Client: A lone histidine sits among the greasy and charged side chains of this site. The target is a polyhydroxyalkanoic acid system protein from unclassified Planctomycetaceae, possibly just one domain.

Target sequence: MPTIEVSADHQLSATEAAEKLRLFGEKMKEKHGDEVDMIEERWQDHRLDFSLAAKGVTINGELVVTDDHALVRCRLPFAAMLFRGRIERDIQNTLRDALAGTS

Starting minibinder: QEEEEKEEKLKEKAEESVEKAEKEFREYVKKMEKKSGSLSSDDEAALRFLRAVRYIVALAEAEEEVEEE

Structure prediction before any mutation:
Amino acid sequence: MPTIEVSADHQLSATEAAEKLRLFGEKMKEKHGDEVDMIEERWQDHRLDFSLAAKGVTINGELVVTDDHALVRCRLPFAAMLFRGRIERDIQNTLRDALAGTS
Amino acid sequence: QEEEEKEEKLKEKAEESVEKAEKEFREYVKKMEKKSGSLSSDDEAALRFLRAVRYIVALAEAEEEVEEE
Repeated sequence: MPTIEVSADHQLSATEAAEKLRLFGEKMKEKHGDEVDMIEERWQDHRLDFSLAAKGVTINGELVVTDDHALVRCRLPFAAMLFRGRIERDIQNTLRDALAGTS
Repeated sequence: QEEEEKEEKLKEKAEESVEKAEKEFREYVKKMEKKSGSLSSDDEAALRFLRAVRYIVALAEAEEEVEEE
């Protein structure tokens, strides 16, 4: 299965950025939990190992947060590479908005 | 020749599946707007993430369907 890597820069500390992303994930589960299921969520320091499930499809990945950026790596089905750019753009903009938005 | 036919089928199915996912996503967004009254910047980010997930799901389903034939 091919892997994508998407990053977004930020101007927070790694601790602040990781907290914002954690809170974004909690709000996502609260408001949209019937759309996706977080079947694994393991935070260790500023690294998250995750598994998402939607309609029987599992997406595995990791999020790594530093003082300069947040990086997402995901394993995707081969067919997803046909729309790689669209998928990467949505993920990158999600990271950017999440890091800018929540208090 | 059979590999070319499978590859063409996958591209056609993938495009079809993504178009359907996009339409369904727009309907979900309308439902959320009606439910909440308005969408915050956090809501917009969440919906953008869900769109990416829907694309991935649609493409996985398209790949699985072609491989089973």

How should I read your answers?

Consultant: All structures and binding effects here are computed, not measured. The binder has two helices, and the second makes most of the contacts, including with that histidine, target H32. Each step makes several binder swaps together and is compared with the reference, the best design so far.

Client: What do K11->E, E15->K and V53->I do?

Consultant: They are predicted to be neutral. On the first helix, E11 loosens its contact with target L82, and position 15 still only grazes target F83. On the second, the longer I53 trades target V36 for I59, one hydrophobic partner for another. The starting design remains the reference.

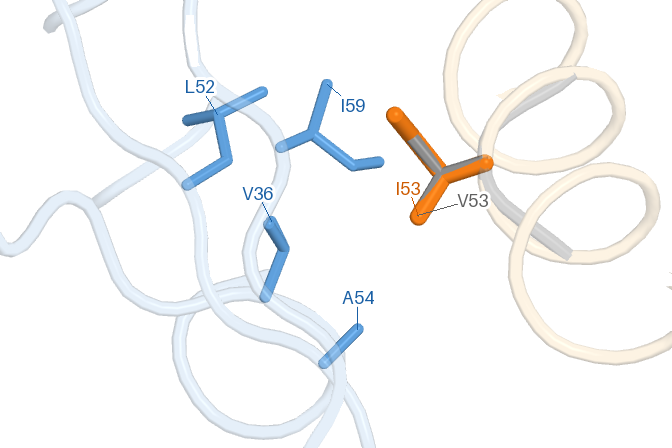
V53->I near target V36, L52, A54 and I59, with the old side chain gray, the new one orange and target residues blue. Only one of the repeated predictions is pictured each time, with dashes for its possible hydrogen bonds; a bond that most other predictions lack is treated as absent in the text.

Client: And A46->S, I56->F and L59->V, on the second helix?

Consultant: Predicted affinity falls, so they are dropped. Polar S46 only brushes target F24 and M28, where alanine nestled. F56 reaches target V57 and R75 but gives up I87, perhaps fitting that hollow poorly. V59 keeps leucine's partners and adds target P77.

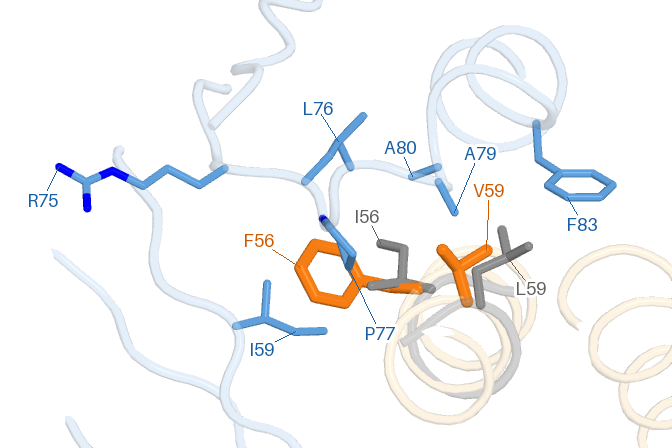
I56->F and L59->V among target I59, L76, P77, A79, A80 and F83.

Client: What about A14->Q, D43->N and L50->I?

Consultant: That design ranks far lower and is discarded. Uncharged N43 forfeits the salt bridge to target K31. I50, branched close to the backbone, keeps target M28, H32 and E35 but misses V36. Either loss could matter, while Q14 merely skims the target.

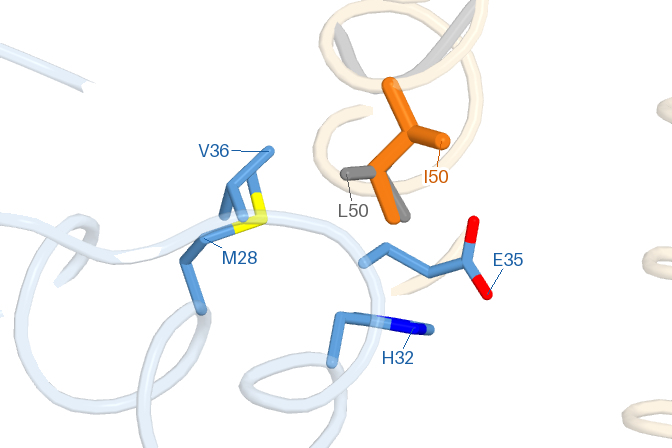
L50->I beside target M28, H32, E35 and V36.

Client: Suppose R48->Y, V53->Y and L59->F add aromatic rings?

Consultant: They are predicted to destabilize the complex and are not kept. Y48 loses arginine's salt bridge to target D97. Y53 hydrogen-bonds to the target backbone and F59 reaches target I87, but binder F49, L50 and I56 each lose a hydrophobic partner. The rings may crowd their neighbors.

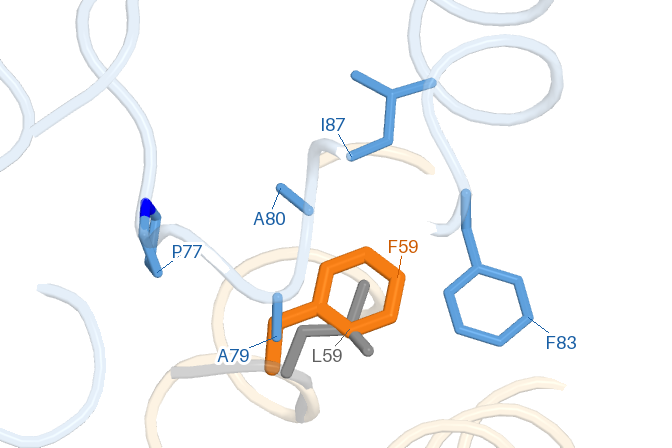
L59->F with target P77, A79, A80, F83 and I87.

Client: How do A45->E, A46->M and V53->I fare?

Consultant: The rank hardly moves, so the reference stays. E45 leaves target F24 for D97 and A98, and M46 spreads onto target K27, K31 and H32, suggesting room there. I53 again meets target I59. Binder F49 loses its backbone hydrogen bond to target T94, possibly offsetting the gains.

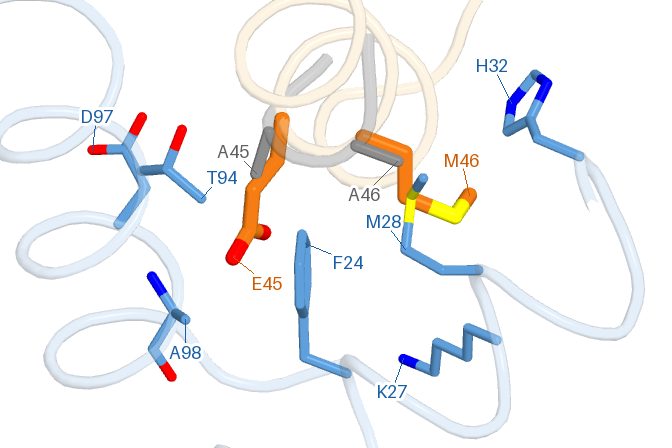
A46->M and A45->E near target F24, K27, M28, H32, D97 and A98.

Client: And L10->Q, A14->S and L59->I?

Consultant: These are predicted to be deleterious and are left behind. Q10 still touches target A79, S14 settles against target F83, and I59 keeps leucine's partners, although binder E63 slips off the ring of target F78. The contacts explain little; polar groups may suit this greasy patch poorly.

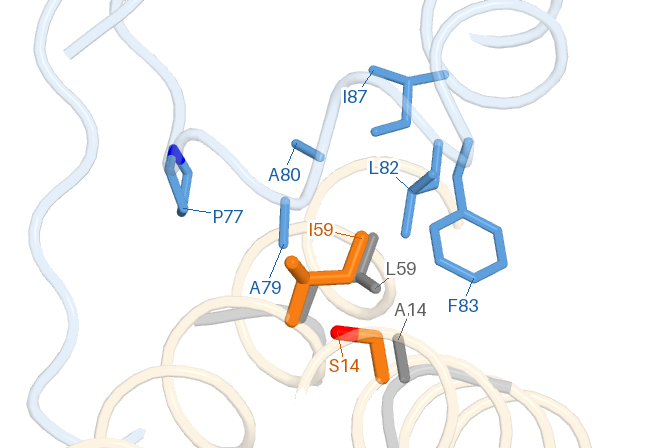
L59->I and A14->S by target A79, A80, L82 and F83.

Client: What comes of E7->F, V53->I and E68->A?

Consultant: Predicted affinity rises, and this becomes the reference. Early in the first helix, E7 had no steady partner, whereas F7 lies against target F78 and L82. I53 shifts to target I59, and A68 stays clear of the target. Since V53->I appeared in neutral steps, the new ring covering hydrophobic surface is the likeliest cause, though it is not isolated.

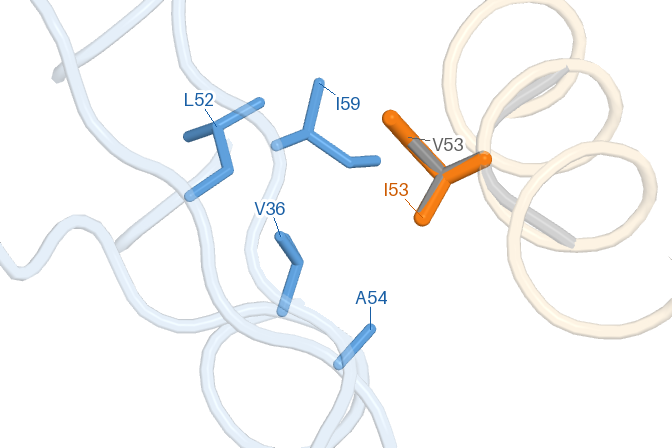
V53->I amid target V36, L52, A54 and I59.

Client: What about S17->Y, A45->R and E64->A?

Consultant: The predicted effect is neutral, and none is adopted. R45 keeps alanine's contact with target F24, extends to T94, D97 and A98, and hydrogen-bonds to the D97 backbone. Positions 17 and 64 make no lasting contact. A wider footprint need not improve the rank.

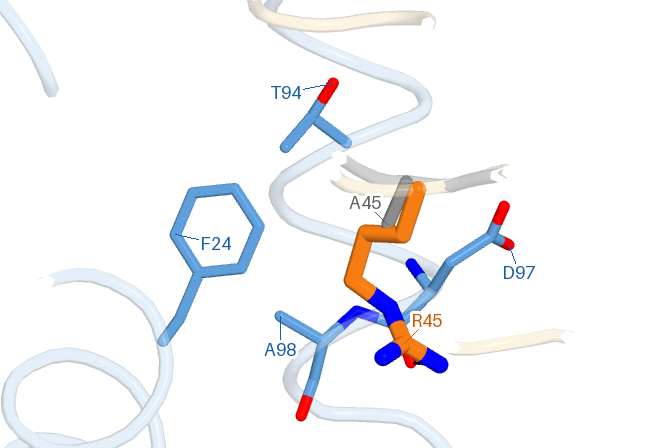
A45->R alongside target F24, T94, D97 and A98.

Client: And M32->V, A45->R and E69->Q?

Consultant: This set is predicted to stabilize the complex, making it the new reference. On the first helix, the smaller V32 retains methionine's contact with target H32. R45 stretches from target F24 to D97 and A98, binder F49 also gains target F24, and the terminal Q69 stays free. A45->R was just part of a neutral step, so the contacts leave the credit unsettled.

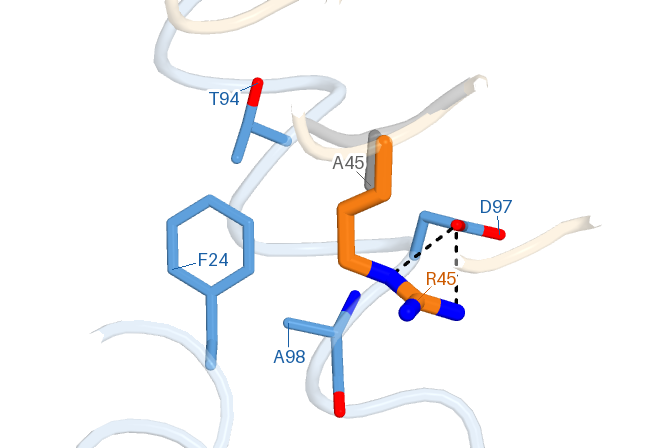
A45->R with target F24, T94, D97 and A98.

Client: How about R48->S, L50->I and I56->D?

Consultant: Predicted affinity falls sharply, and they are rejected. The variant cannot be placed reliably, so its contacts are unknown. In the reference, R48 meets target D90 and N93, L50 sits by target H32, and I56 lies among target I59, L76, P77 and I87. Putting a charge in that oily hollow is probably costly.

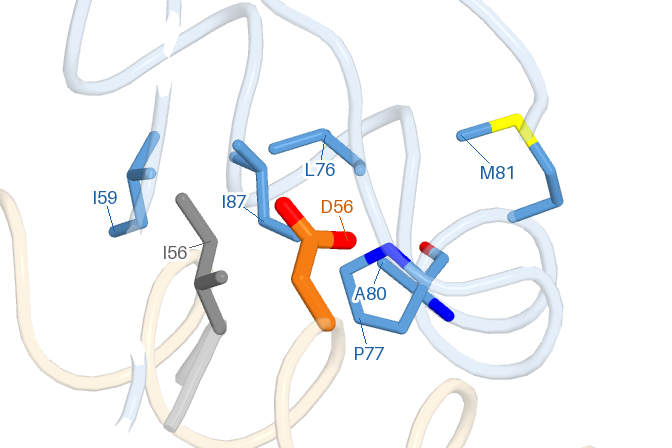
I56->D laid onto the earlier design's pose, near target I59, L76, P77 and I87.

Client: What if E8->K, E12->R and E15->K reverse charges on the first helix?

Consultant: The design ranks about level, leaving the reference unchanged. Positions 8 and 12 have no steady partner before or after, and 15 still just skims target F83. Charge seems to matter little here.

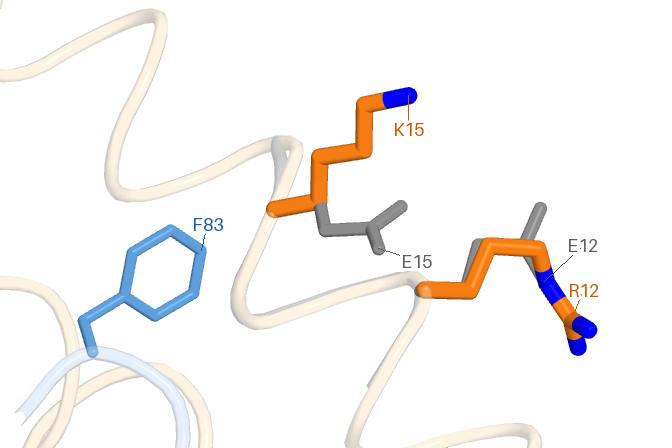
E15->K and E12->R, shown with target F83.

Client: And Y28->M, L50->V and E63->K?

Consultant: They are predicted to be strongly deleterious and are set aside. Binder M28 loses tyrosine's hydrogen bond to target H32 and its contact with E35. The shorter V50 retains only target H32. K63 gives up glutamate's hydrogen bonds to the backbone of target F78 and A79, presumably because lysine cannot accept them.

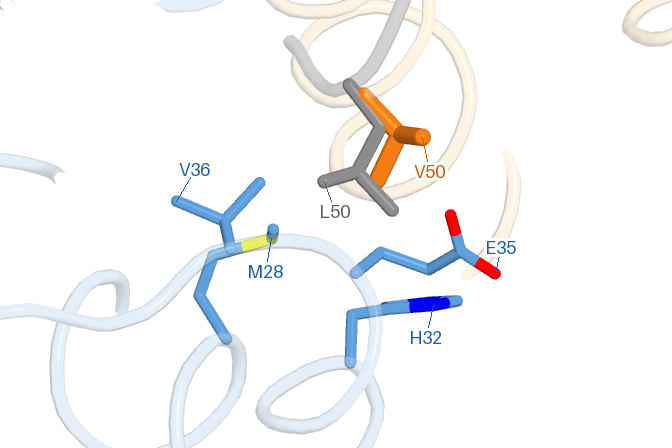
L50->V facing target M28, H32, E35 and V36.

Client: What do S17->Y, K31->R and D42->E bring?

Consultant: Predicted affinity is essentially unchanged, so the reference holds. Binder positions 17 and 31 remain off the interface. E42, early in the second helix, preserves the salt bridge to target K27, so either acid seems to serve.

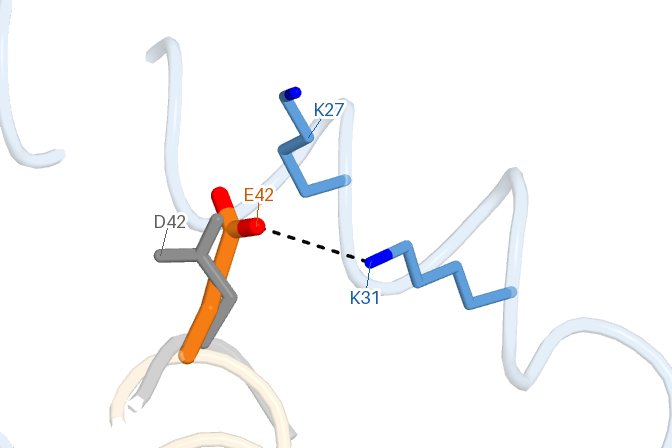
D42->E near target K27 and K31.

Client: And F7->L, Y55->E and V57->Y?

Consultant: The variant ranks much lower and is dropped. L7 loses target L82 and hardly reaches F78. E55 forms a salt bridge with target R86, but abandons I87 and sits near the like-charged D90. Y57 keeps only A54 of valine's partners, target A54, K55 and V57, perhaps being too bulky there.

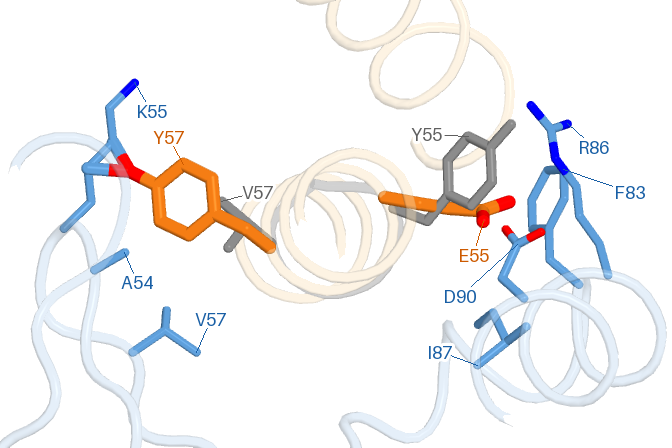
V57->Y and Y55->E by target A54, K55, V57, R86, I87 and D90.

Client: How do Y28->K, A46->L and I53->L compare?

Consultant: They are predicted to be neutral and are not carried forward. K28 replaces tyrosine's contacts with a salt bridge to target E35. L46 extends beyond target M28 to F24, K27 and K31. L53 moves from target I59 to V36, which binder L50 releases. Gains and losses may cancel.

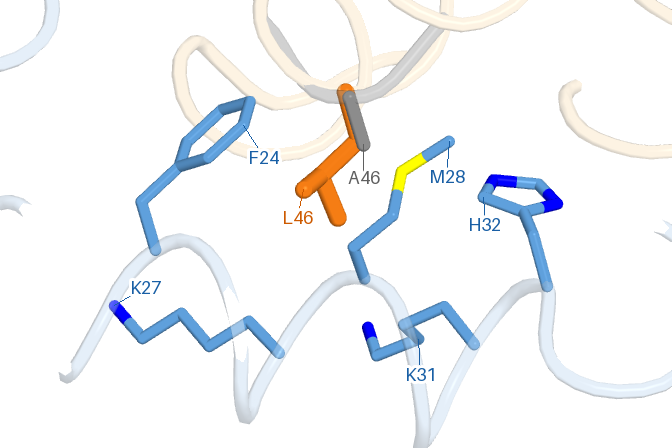
A46->L against target F24, K27, M28, K31 and H32.

Client: What about A52->N, I56->L and L59->M?

Consultant: These are predicted to destabilize the complex greatly, so the reference stands. N52 hydrogen-bonds to target T94 and the D90 backbone, but puts a polar group where alanine lay close to target I87 and I91. L56 loses target P77, and M59 adds target I87. Binder V18 and R45 also shed contacts, suggesting a disturbed fit.

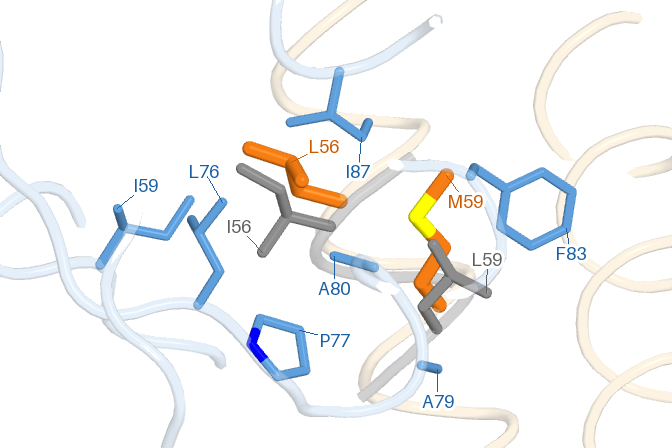
I56->L and L59->M among target I59, L76, P77, A79, A80, F83 and I87.

Client: And S41->P, R45->V and L50->F?

Consultant: Predicted affinity falls, and none is retained. P41 newly touches target T102, V45 adds target T94, and F50 keeps all of leucine's partners. However, binder Y28 no longer rests against target H32, and F49 leaves target F24. The larger ring may displace them.

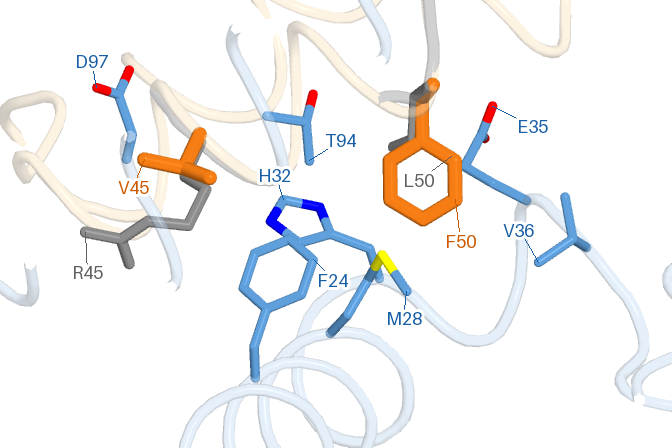
R45->V and L50->F with target F24, M28, H32, E35, V36, T94 and D97.

Client: What do F7->I, V18->L and Y28->W do?

Consultant: The design ranks far lower and is not kept. I7 lets go of target F78 and L82, while L18 still meets target F83. W28 stays against target H32 but hydrogen-bonds to E35 instead, and binder R45 and R48 lose contacts. Losing the ring at 7 plausibly contributes, as F7->L also came in a large drop.

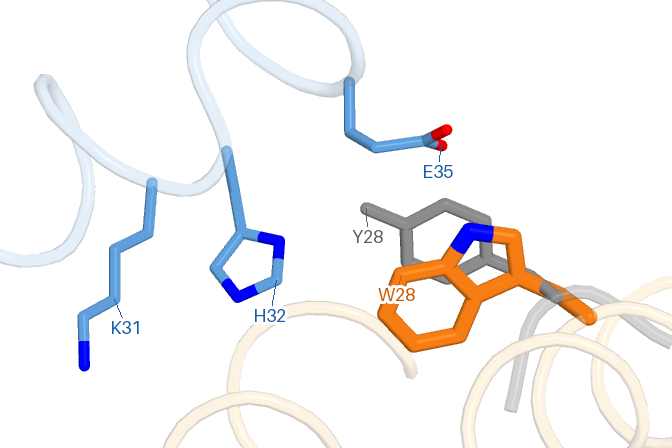
Y28->W beside target K31, H32 and E35.

Client: Which design ranks highest overall?

Consultant: The one carrying E7->F, M32->V, A45->R, V53->I, E68->A and E69->Q. It ranks higher than the start, and its predicted interface is confident.

Final sequence: QEEEEKFEKLKEKAEESVEKAEKEFREYVKKVEKKSGSLSSDDERALRFLRAIRYIVALAEAEEEVEAQ

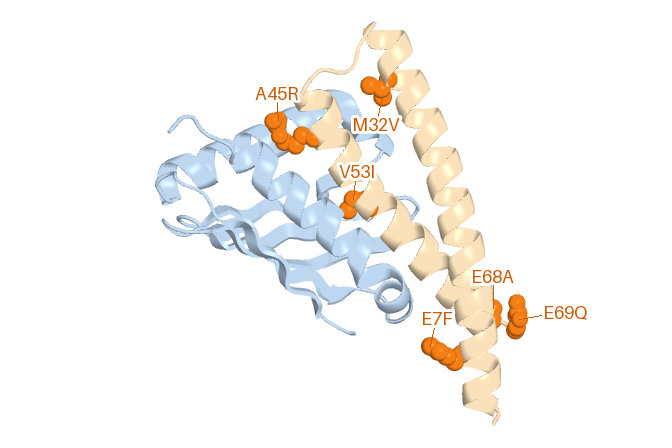
The final complex, with the target pale blue, the binder pale orange and side chains that differ from the start as orange spheres.

Client: So what does this target want from a binder?

Consultant: The predictions favor a closely fitted hydrophobic face on the second helix: F49 against target F24, M28 and L52, L50 by target M28, H32 and V36, I56 in the hollow at target L76 and I87, and L59 over target A79, A80 and F83. Every step altering 50, 56 or 59 ranks lower, even with similar side chains, though other swaps always came along. Binder Y55 and V57 seem worth keeping, and the first helix is best served by phenylalanine at 7, against target F78 and L82.

Around this core, the favored design pairs acids at 42 and 43 with target K27 and K31, and arginines at 51 and 54 with target D90 and E35. Binder E63 hydrogen-bonds to the backbone of target F78 and A79, and position 28 appears to need a polar partner for target H32 or E35. Positions 45 and 46 can accept longer side chains, and 53 takes valine, isoleucine or leucine. The predictions argue against polar groups at 52 or 56, extra rings in the core, and trading a snug fit for more contacts.